# Reshaping a minibinder against a streptococcal DUF4352 protein

The surface our binder covers is made mostly of loops, with a little strand alongside, and it mixes exposed aromatic rings with acidic and small polar side chains. It belongs to a DUF4352 domain-containing protein from Streptococcus cristatus. The binder, 81 residues long, meets it mainly through helices 2 and 3.

Target sequence: MKKFLFFSGIVLASFLLASCKDSYSEKSETTIEIRNSSHDKKQSTPSKIGDSYIFTENDITARSHGGVGLKATINSAEIKEIKNVNQEVVKAVVFQWTAENTTDHYIDLVGFTIIDGAGNPARSTFSEGISTFPVDGIGPGMKVNITEVYQVENDSKPYTIMYEDHSWTVE

Starting binder: MKEQLENVKKVLEILEQIPGVISSSESIKIYKDFKLLKAEKGDEKALADLKEFTAKIMKRGKDKIEEAGFSYEELKELLNS

Backbone model:
């Protein structure tokens, strides 16, 4: 198996010295661990409302859920009063988004995480006449428009709308 | 209407036993519980909504339903009876 693997001489900057011996200290996973097993956590830059994002293999959470190749666009978001599942009038983030499956296979959709300006999470709810029929996945090449409603405790902006590894800011 | 609701509940119970057929997302659970509650109180539109919801889940999960040893056509007939 010409699977040259994980050992392939990745650079050890502080050890270029290796200059000399690199012999058997070649890239053990251990050596790599000391320097790189850490750390380089790449965070995607938050999008603005209206922006699209396409999940890639670098989006580790989306990848673990089979979401690579999903294109998500949050088209609008507003805070207003709605009737929740208990028929109570509550304050909510109401946002419309488009899920587009750019792949040749089915993509399951997951829930959003929404955080208010004070750091508190919002709670998913349903509002008749506002919320669309729930969509738990989309077939190859399909595109669906969805309106979601998340109940909030206050009107503390900015809100962060998170899906997997990516977020949008609602000013 | 009670018989139709009971049939929908039986189908949903079976689907819940099959891994990966019903999404575990919070929004799906909230919708299902909400429509089920209203249908139990006699809301005919909520029953129709719940049947449509269940039919969509079954259609998407047909392969998994069959792999688990259930008949998609029998469940579909039960849902519509």
């Amino acid at each position: 198996m010409k699977k040259f693997l994980f050992f392939s001489g990745i650079v050890l900057a502080s050890f270029l010295l290796a200059s000399c011996k690199d012999s058997y200290s070649e890239k053990s996973e251990t050596t790599i661990e000391i320097r790189n097993s850490s750390h380089d956590k790449k965070q995607s830059t938050p999008s603005k409302i209206g922006d699209s994002y396409i999940f890639t293999e670098n989006d580790i959470t989306a990848r673990s859920h089979g979401g690579v190749g999903l294109k998500a666009t949050i088209n609008s978001a507003e805070i207003k009063e709605i009737k929740n599942v208990n028929q109570e009038v509550v304050k909510a983030v109401v946002f419309q988004w488009t899920a587009e499956n750019t792949t040749d296979h089915y993509i399951d959709l997951v829930g959003f995480t929404i955080i208010d300006g004070a750091g508190n999470p919002a709670r998913s709810t349903f509002s008749e006449g506002i919320s669309t029929f729930p969509v738990d996945g989309i077939g190859p090449g399909m595109k669906v428009n969805i309106t979601e409603v998340y109940q909030v405790e206050n009107d503390s902006k900015p809100y962060t709308i998170m899906y997997e590894d990516h977020s949008w800011t609602v000013e | 209407m009670k018989e139709q609701l009971e049939n929908v509940k039986k189908v949903l119970e079976i689907l819940e036993q099959i891994p990966g057929v019903i999404s575990s997302s919070e929004s799906i659970k909230i919708y299902k519980d909400f429509k089920l509650l209203k249908a139990e109180k006699g809301d005919e539109k909520a029953l129709a909504d719940l049947k449509e919801f269940t039919a969509k889940i079954m259609k998407r999960g047909k392969d998994k339903i069959e792999e688990a040893g259930f008949s998609y056509e029998e469940l579909k007939e039960l849902l519509n009876s």

Every structure and effect described here comes from computational prediction, not measurement. Each variant is made from, and compared with, the best design so far, which we call the parent.

## Lys38Thr and Arg60Glu

Binder Lys38 forms a salt bridge with target Glu128, while Arg60 pairs with target Asp136 and both rests against and hydrogen-bonds to Tyr106. Do Lys38Thr and Arg60Glu reduce predicted affinity?

Yes, they do, and the binder can no longer be placed reliably. Putting an acid beside Asp136 probably hurts, though we cannot separate the two substitutions.

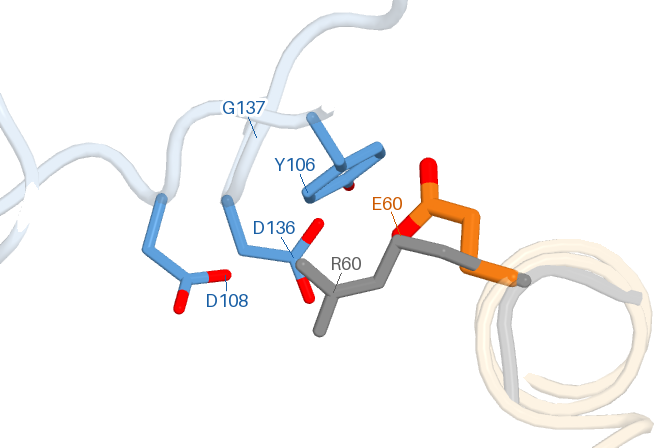
Arg60Glu overlaid on the parent's pose near target Tyr106, Asp108 and Asp136, with the old side chain gray, the new one orange and target residues blue. The close-ups each come from a single predicted structure, whose polar contacts are dashed; only those that persist from model to model count as bonds in the text.

## Lys35Phe

Lys35, on helix 2, also pairs with target Glu128. Does Lys35Phe improve modelled binding?

No, it is a regression, with no dependable binding arrangement. A phenyl ring presumably cannot replace a positive charge beside that carboxylate.

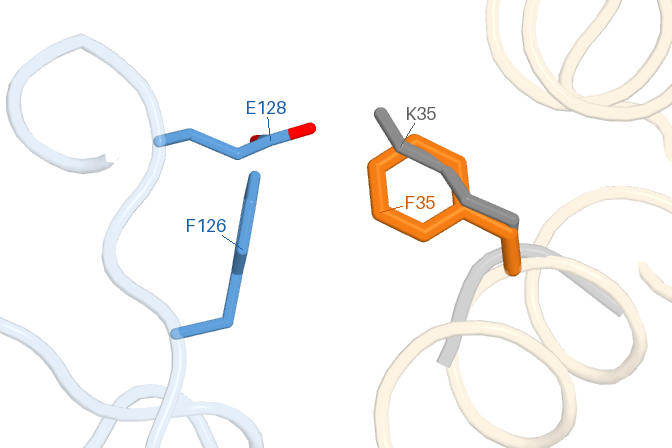
Lys35Phe overlaid on the parent's pose beside target Phe126 and Glu128.

## Ile30Val

Ile30, on helix 2, lies against target Ser124 and Thr125. Would trading the parent for Ile30Val give us a better binder?

Yes, the prediction improves, and this becomes the parent. Val30 keeps the Thr125 contact, while binder Ser23 leaves target Asp136. Lost contacts hardly explain a gain, but a slightly smaller side chain may let the helix settle more comfortably.

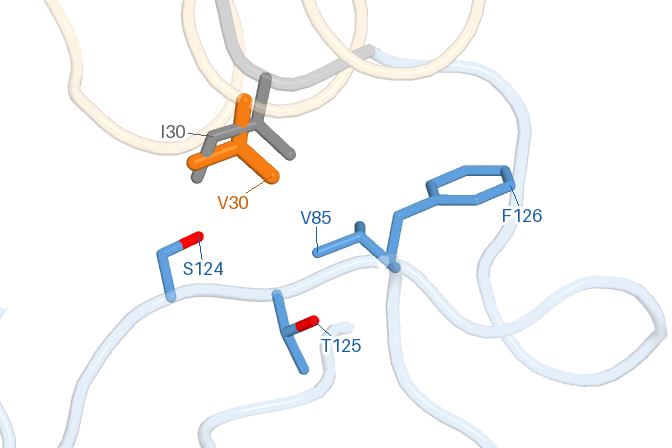
Ile30Val beside target Ser124, Thr125 and Phe126.

## Lys38Val

Return to helix 2's Lys38 and its salt bridge with target Glu128. Is Lys38Val predicted to strengthen or weaken binding?

To weaken it greatly, leaving the binder's placement uncertain. The missing charge may be only part of the reason, since valine branches next to the backbone and tends to suit helices poorly.

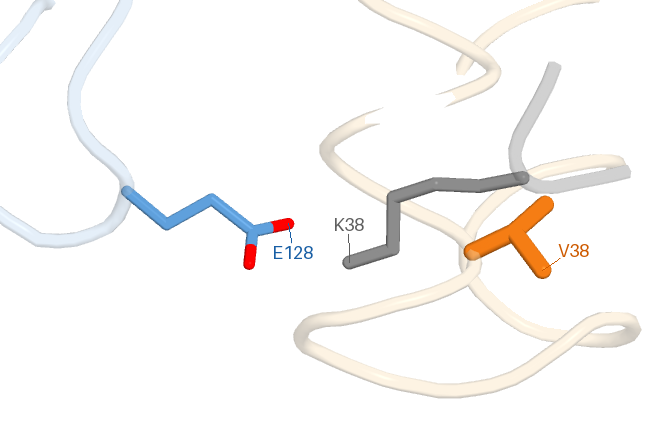
Lys38Val overlaid on the parent's pose near target Glu128.

## Glu26Lys

Glu26, early in helix 2, rests against target Ser124. Could Glu26Lys boost binding?

No, predicted binding falls sharply, and no trustworthy complex emerges. The serine contact alone does not explain so large a loss; perhaps the surroundings disfavor a positive charge.

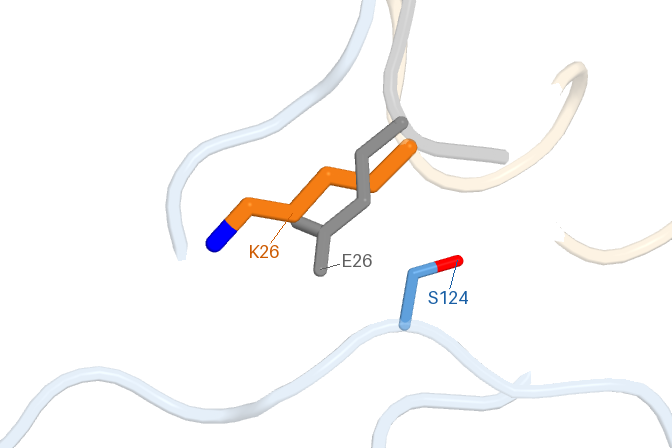
Glu26Lys beside target Ser124.

## Ser25Asn and Phe34His

Ser25, in a binder loop, grazes target Val110 and Gly111. Phe34, on helix 2, lies against target Val85, Phe126 and Glu128. How does a variant with Ser25Asn and Phe34His compare in predicted affinity?

It outperforms the parent and replaces it. Asn25 hydrogen-bonds to the Val110 backbone. His34 still meets Val85 and Phe126 and now hydrogen-bonds to Glu128, so a polar ring plausibly suits this partly oily, partly acidic spot. Binder Ser27 also gains hydrogen bonds to target Ser124 and Glu148. Either substitution, or both, could be responsible.

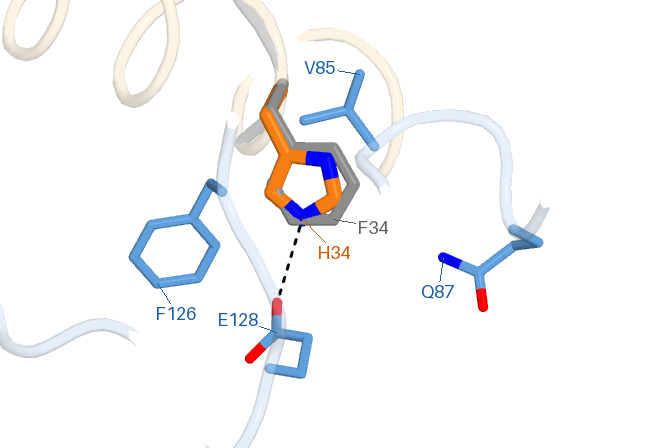
Phe34His among target Val85, Gln87, Phe126 and Glu128.

## Lys38Leu, Asp49Glu and Arg60Lys

Binder Lys38 still pairs with target Glu128. On helix 3, Asp49 makes no lasting contact, and Arg60 engages target Tyr106, Asp108 and Asp136. Do Lys38Leu, Asp49Glu and Arg60Lys reduce computed affinity?

No, they raise it, and all three carry forward. Leu38 only brushes Glu128, and Glu49 just reaches target Phe133. Lys60 keeps the salt bridges to both aspartates and the packing, while exchanging a hydrogen bond to Tyr106 for one to the Asp136 backbone.

We cannot assign credit, but the salt bridge at position 38 is evidently dispensable here. Leucine suits helices better than valine, which may help explain their different fates.

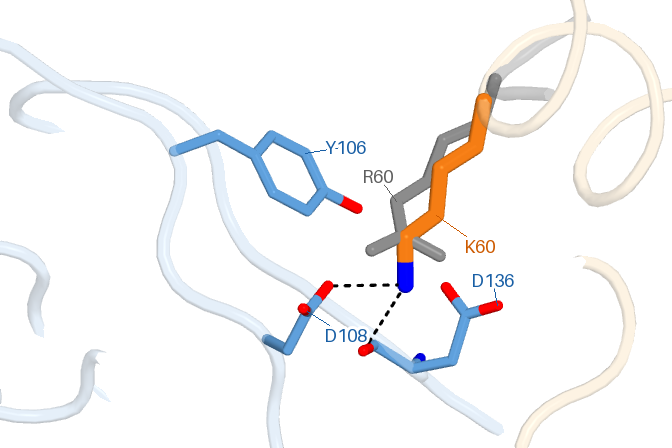
Arg60Lys with target Tyr106, Asp108 and Asp136.

## Ser27Glu and Lys56Arg

Ser27, on helix 2, now hydrogen-bonds to target Ser124, Glu148 and Tyr150. Lys56, on helix 3, lies along target Phe133. Are Ser27Glu and Lys56Arg an improvement?

No, a large predicted regression. Arg56 still meets Phe133, and Glu27 bonds to Tyr150, but its charge sits close to Glu148. Repulsion between the acids is a likely cause. Binder Lys60 also stops packing against target Asp136.

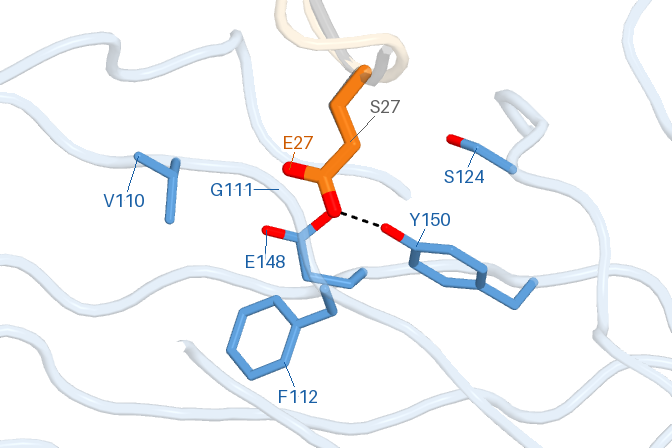
Ser27Glu near target Ser124, Glu148 and Tyr150, with the parent overlaid on the new pose.

## Val30Ala

Binder Val30 touches target Ser124 and Thr125 in this parent. Would switching to Val30Ala move us forward?

No, it is a major predicted setback. Ala30 retains Thr125, but the binder shifts: its Ser27 gains a backbone hydrogen bond to Ser124, and its Glu52 leaves target Phe133. Between isoleucine and alanine, valine seems to fill the space best.

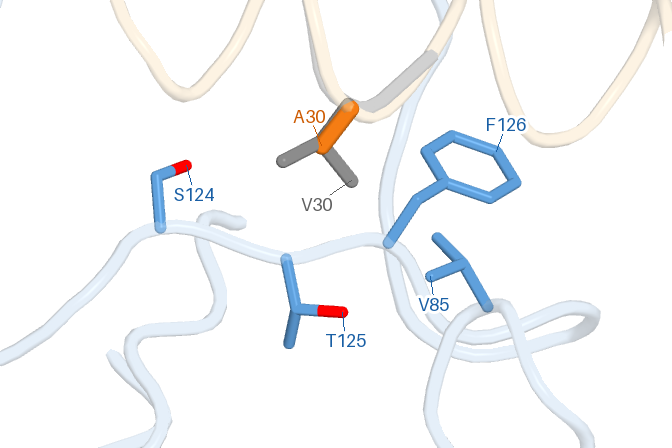
Val30Ala near target Ser124 and Thr125, with the parent overlaid on the new pose.

## Ser27Ile and Ile28Ala

Next to binder Ser27 and its hydrogen bonds, Ile28 rests on target Pro134 and Asp136. Should we expect Ser27Ile and Ile28Ala to strengthen or weaken binding?

They are predicted to weaken it severely. The binder docks differently, with Ile27 against target Ser124, Thr125 and Phe126, and Ala28 against Phe126. Adding bulk at a polar site while removing it from a packing site probably spoils the original fit.

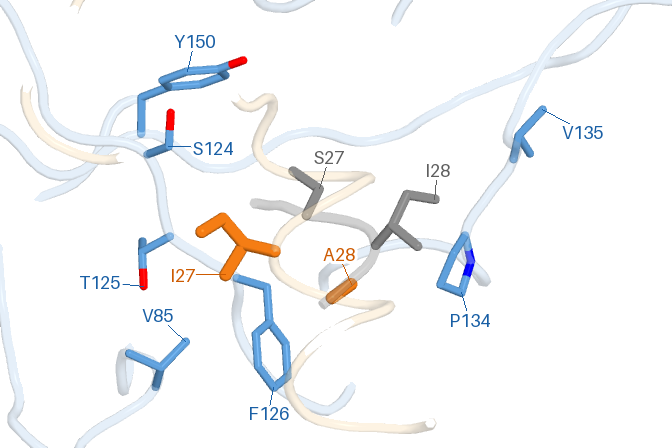
Ser27Ile and Ile28Ala with target Ser124, Thr125, Phe126 and Pro134.

## Tyr31Asp, Lys35Tyr and Glu49Asp

Tyr31, on helix 2, nestles among target Phe126, Phe133 and Pro134. Binder Lys35 meets target Phe126 and Glu128, and Glu49 grazes Phe133. Could Tyr31Asp, Lys35Tyr and Glu49Asp tighten binding?

No, modelled binding is far weaker, with no clear placement. An acid in a hydrophobic cluster is a strong suspect, as is losing Lys35's charge.

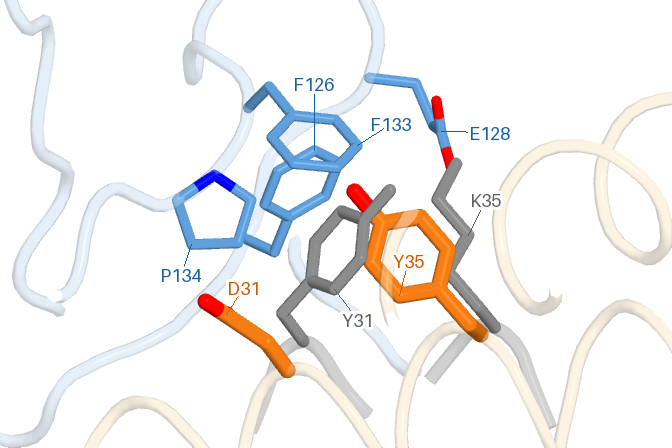
Tyr31Asp and Lys35Tyr overlaid on the parent's pose near target Phe126, Glu128, Phe133 and Pro134.

## Ser27Ala, Lys35Arg and Lys56His

Recall that binder Ser27 bonds to target Ser124, Glu148 and Tyr150, Lys35 meets Phe126 and Glu128, and Lys56 flanks Phe133. How does a variant with Ser27Ala, Lys35Arg and Lys56His compare with the parent?

It falls far short in predicted affinity. Ala27 loses the hydrogen bonds, Arg35 keeps the salt bridge but leaves Phe126, and His56 bonds to target Asp136 instead of covering Phe133. Binder Glu52 also leaves that ring. Several losses may be adding up.

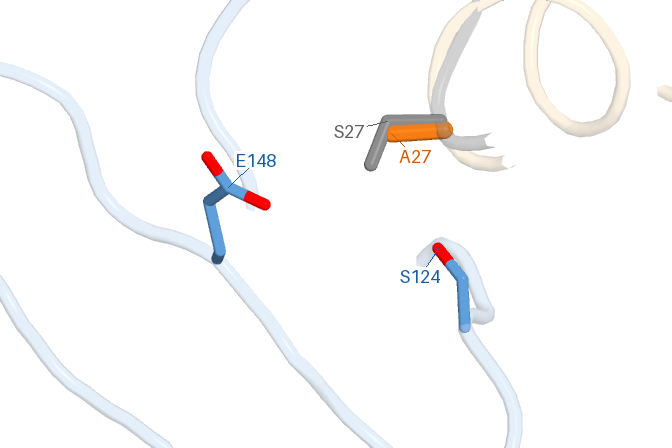
Ser27Ala near target Ser124 and Glu148, with the parent overlaid on the new pose.

## Tyr31Phe

Binder Tyr31 sets its ring against target Phe126, Phe133 and Pro134. Does removing its hydroxyl with Tyr31Phe reduce predicted affinity?

No, it stays about the same, and we keep the parent. Phe31 touches the same residues, although binder Lys56 leaves Phe133. The ring, rather than the hydroxyl, appears to do the work.

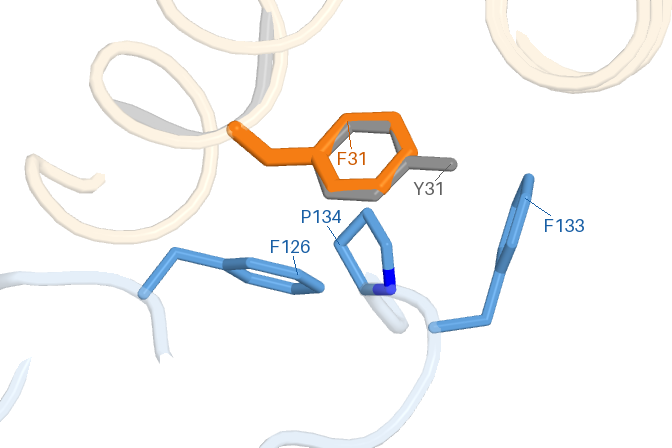
Tyr31Phe among target Phe126, Phe133 and Pro134, with the parent overlaid on the new pose.

## Ile28Ala, Glu52Lys and Phe53Leu

Binder Ile28 covers target Pro134 and Asp136. From helix 3, Glu52 touches target Phe133, and Phe53 meets both Phe133 and Pro134. Do Ile28Ala, Glu52Lys and Phe53Leu improve binding?

No, the prediction is much worse, and the docking is unresolved. Shrinking two side chains around Pro134 plausibly loosens the packing, though the charge reversal may contribute.

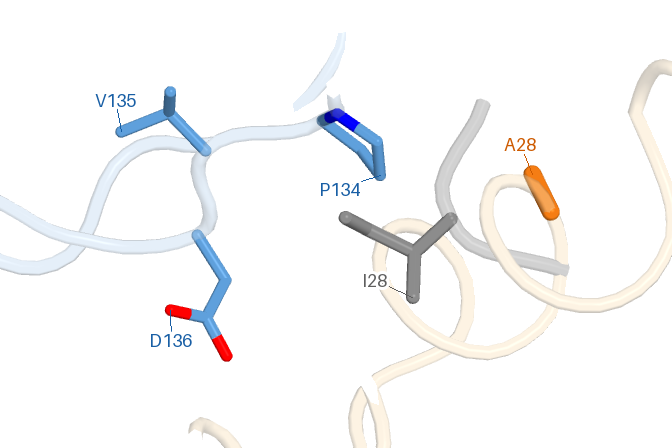
Ile28Ala overlaid on the parent's pose beside target Pro134, Val135 and Asp136.

## Glu49Arg and Lys60Ile

Binder Glu49 skims target Phe133, while Lys60 rests on target Tyr106 and bridges Asp108 and Asp136. Would adopting Glu49Arg and Lys60Ile help?

No, it is a severe computed setback, with no reliable complex to inspect. Isoleucine offers the aspartates no charge partner, a likely cost, but Arg49 may share the blame.

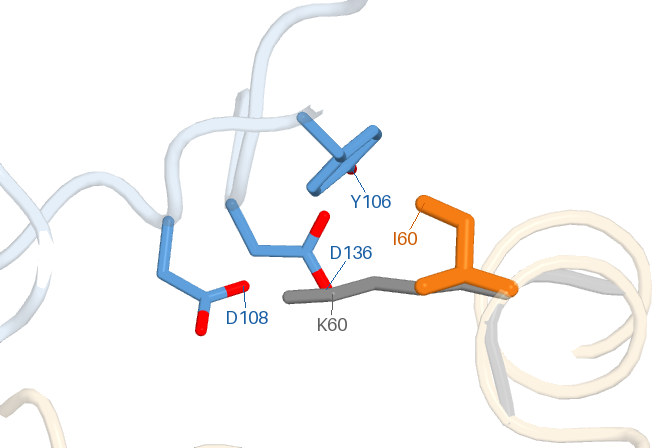
Lys60Ile overlaid on the parent's pose near target Tyr106, Asp108 and Asp136.

## Glu26Asp and Glu49Asp

Binder Glu26 leans on target Ser124, and Glu49 lightly touches Phe133. Will Glu26Asp and Glu49Asp, which keep both charges, strengthen or weaken binding?

Predicted binding weakens greatly. Asp26 scarcely reaches Ser124, and Asp49 has no stable contact. The binder shifts, separating its Ser27 from target Tyr150 and its Lys35 from target Phe126. Side-chain length may matter even when charge is preserved.

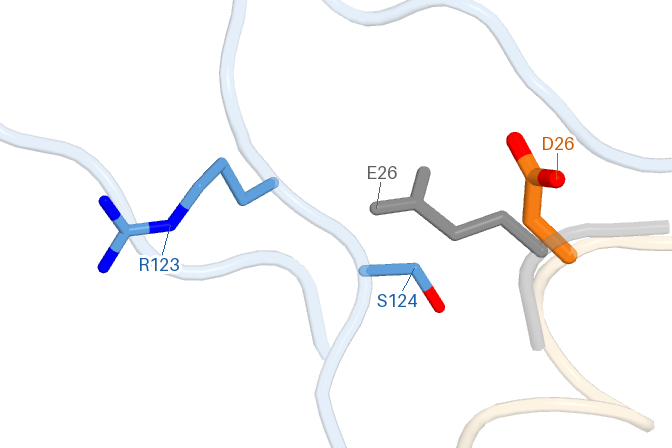
Glu26Asp beside target Arg123 and Ser124.

## Ile28Pro and Lys60Arg

Binder Ile28 sits on target Pro134 and Asp136, and Lys60 engages Tyr106, Asp108 and Asp136. Could Ile28Pro with Lys60Arg boost binding?

No, expected binding drops steeply, and the binder's position is in doubt. Earlier parents accommodate arginine at 60, so suspicion falls on proline, which removes isoleucine's bulk and may distort helix 2.

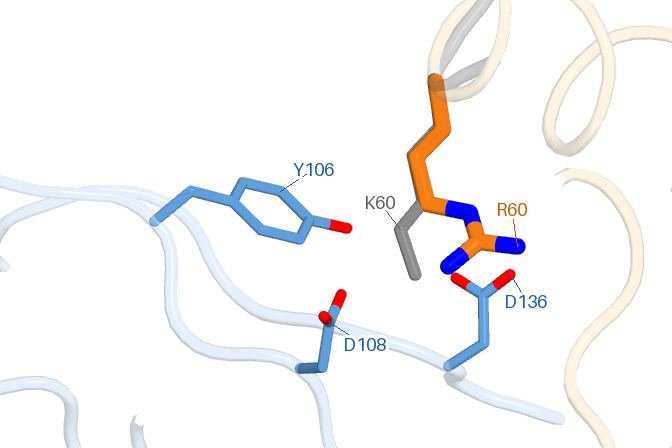
Lys60Arg overlaid on the parent's pose near target Tyr106, Asp108 and Asp136.

## Asn25Gln, Glu26Asp and Glu52Phe

Binder Asn25 lies against target Val110 and Gly111, Glu26 against Ser124, and Glu52 against Phe133. How do Asn25Gln, Glu26Asp and Glu52Phe fare against the parent?

They match it closely in predicted affinity, so the parent stays. Gln25 hydrogen-bonds to the backbones of target Leu109 and Val135, Asp26 grazes Ser124, and Phe52 meets Phe133. Meanwhile, binder Ser27 loses its hydrogen bonds. Gains may offset losses, and neither Glu26 nor those bonds appear essential in every setting.

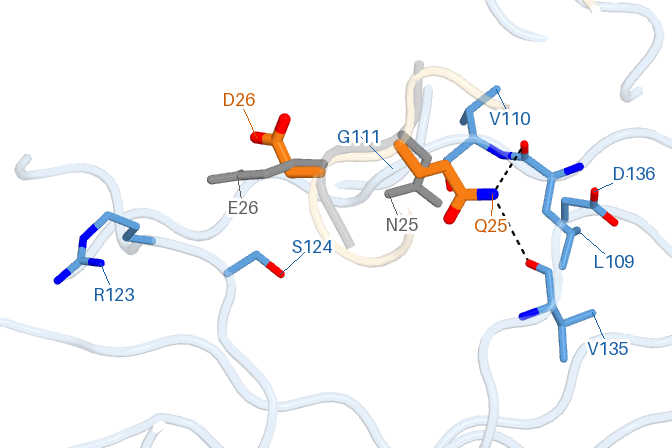
Asn25Gln and Glu26Asp with target Leu109, Val110, Gly111, Ser124 and Val135.

## What does this target want?

The best design is the Lys38Leu, Asp49Glu and Arg60Lys variant, which inherits Ser25Asn, Ile30Val and Phe34His. It is predicted to bind far better than the starting binder, through a confidently modelled interface.

Final binder: MKEQLENVKKVLEILEQIPGVISSNESIKVYKDHKLLLAEKGDEKALAELKEFTAKIMKKGKDKIEEAGFSYEELKELLNS

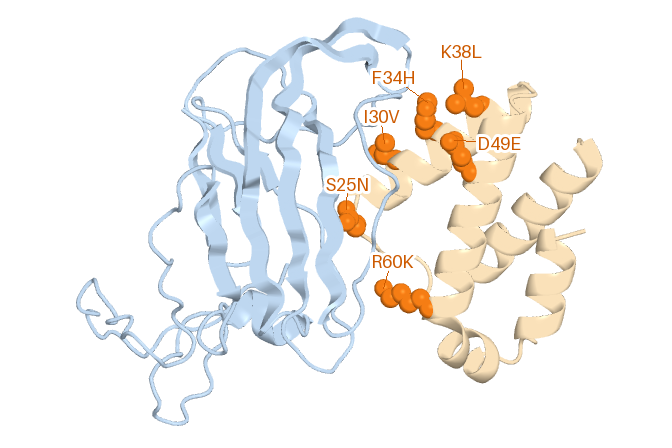
The final complex, with the target pale blue, the binder pale orange and side chains that differ from the start as orange spheres.

The predictions favor a hydrophobic center around target Phe126, Phe133 and Pro134. The binder supplies an aromatic ring at 31, either tyrosine or phenylalanine, supported by Ile28 and Phe53, with Glu52 and Lys56 flanking Phe133. Valine is the preferred size at 30.

Around that center, they favor partners for the target's acids: binder His34 and Lys35 for Glu128, a positive side chain at 60 for Asp108 and Asp136, and a small hydroxyl at 27 for Glu148 and its neighbors. An amide at 25 and glutamate at 26 complete the edge, while 38 can do without a charge. Many of these preferences come from combined substitutions and remain tentative.

The predictions argue against placing acids beside the target's acids or in its aromatic cluster, thinning the central packing, putting lysine at 26, and introducing poor helix formers such as proline at 28 or valine at 38.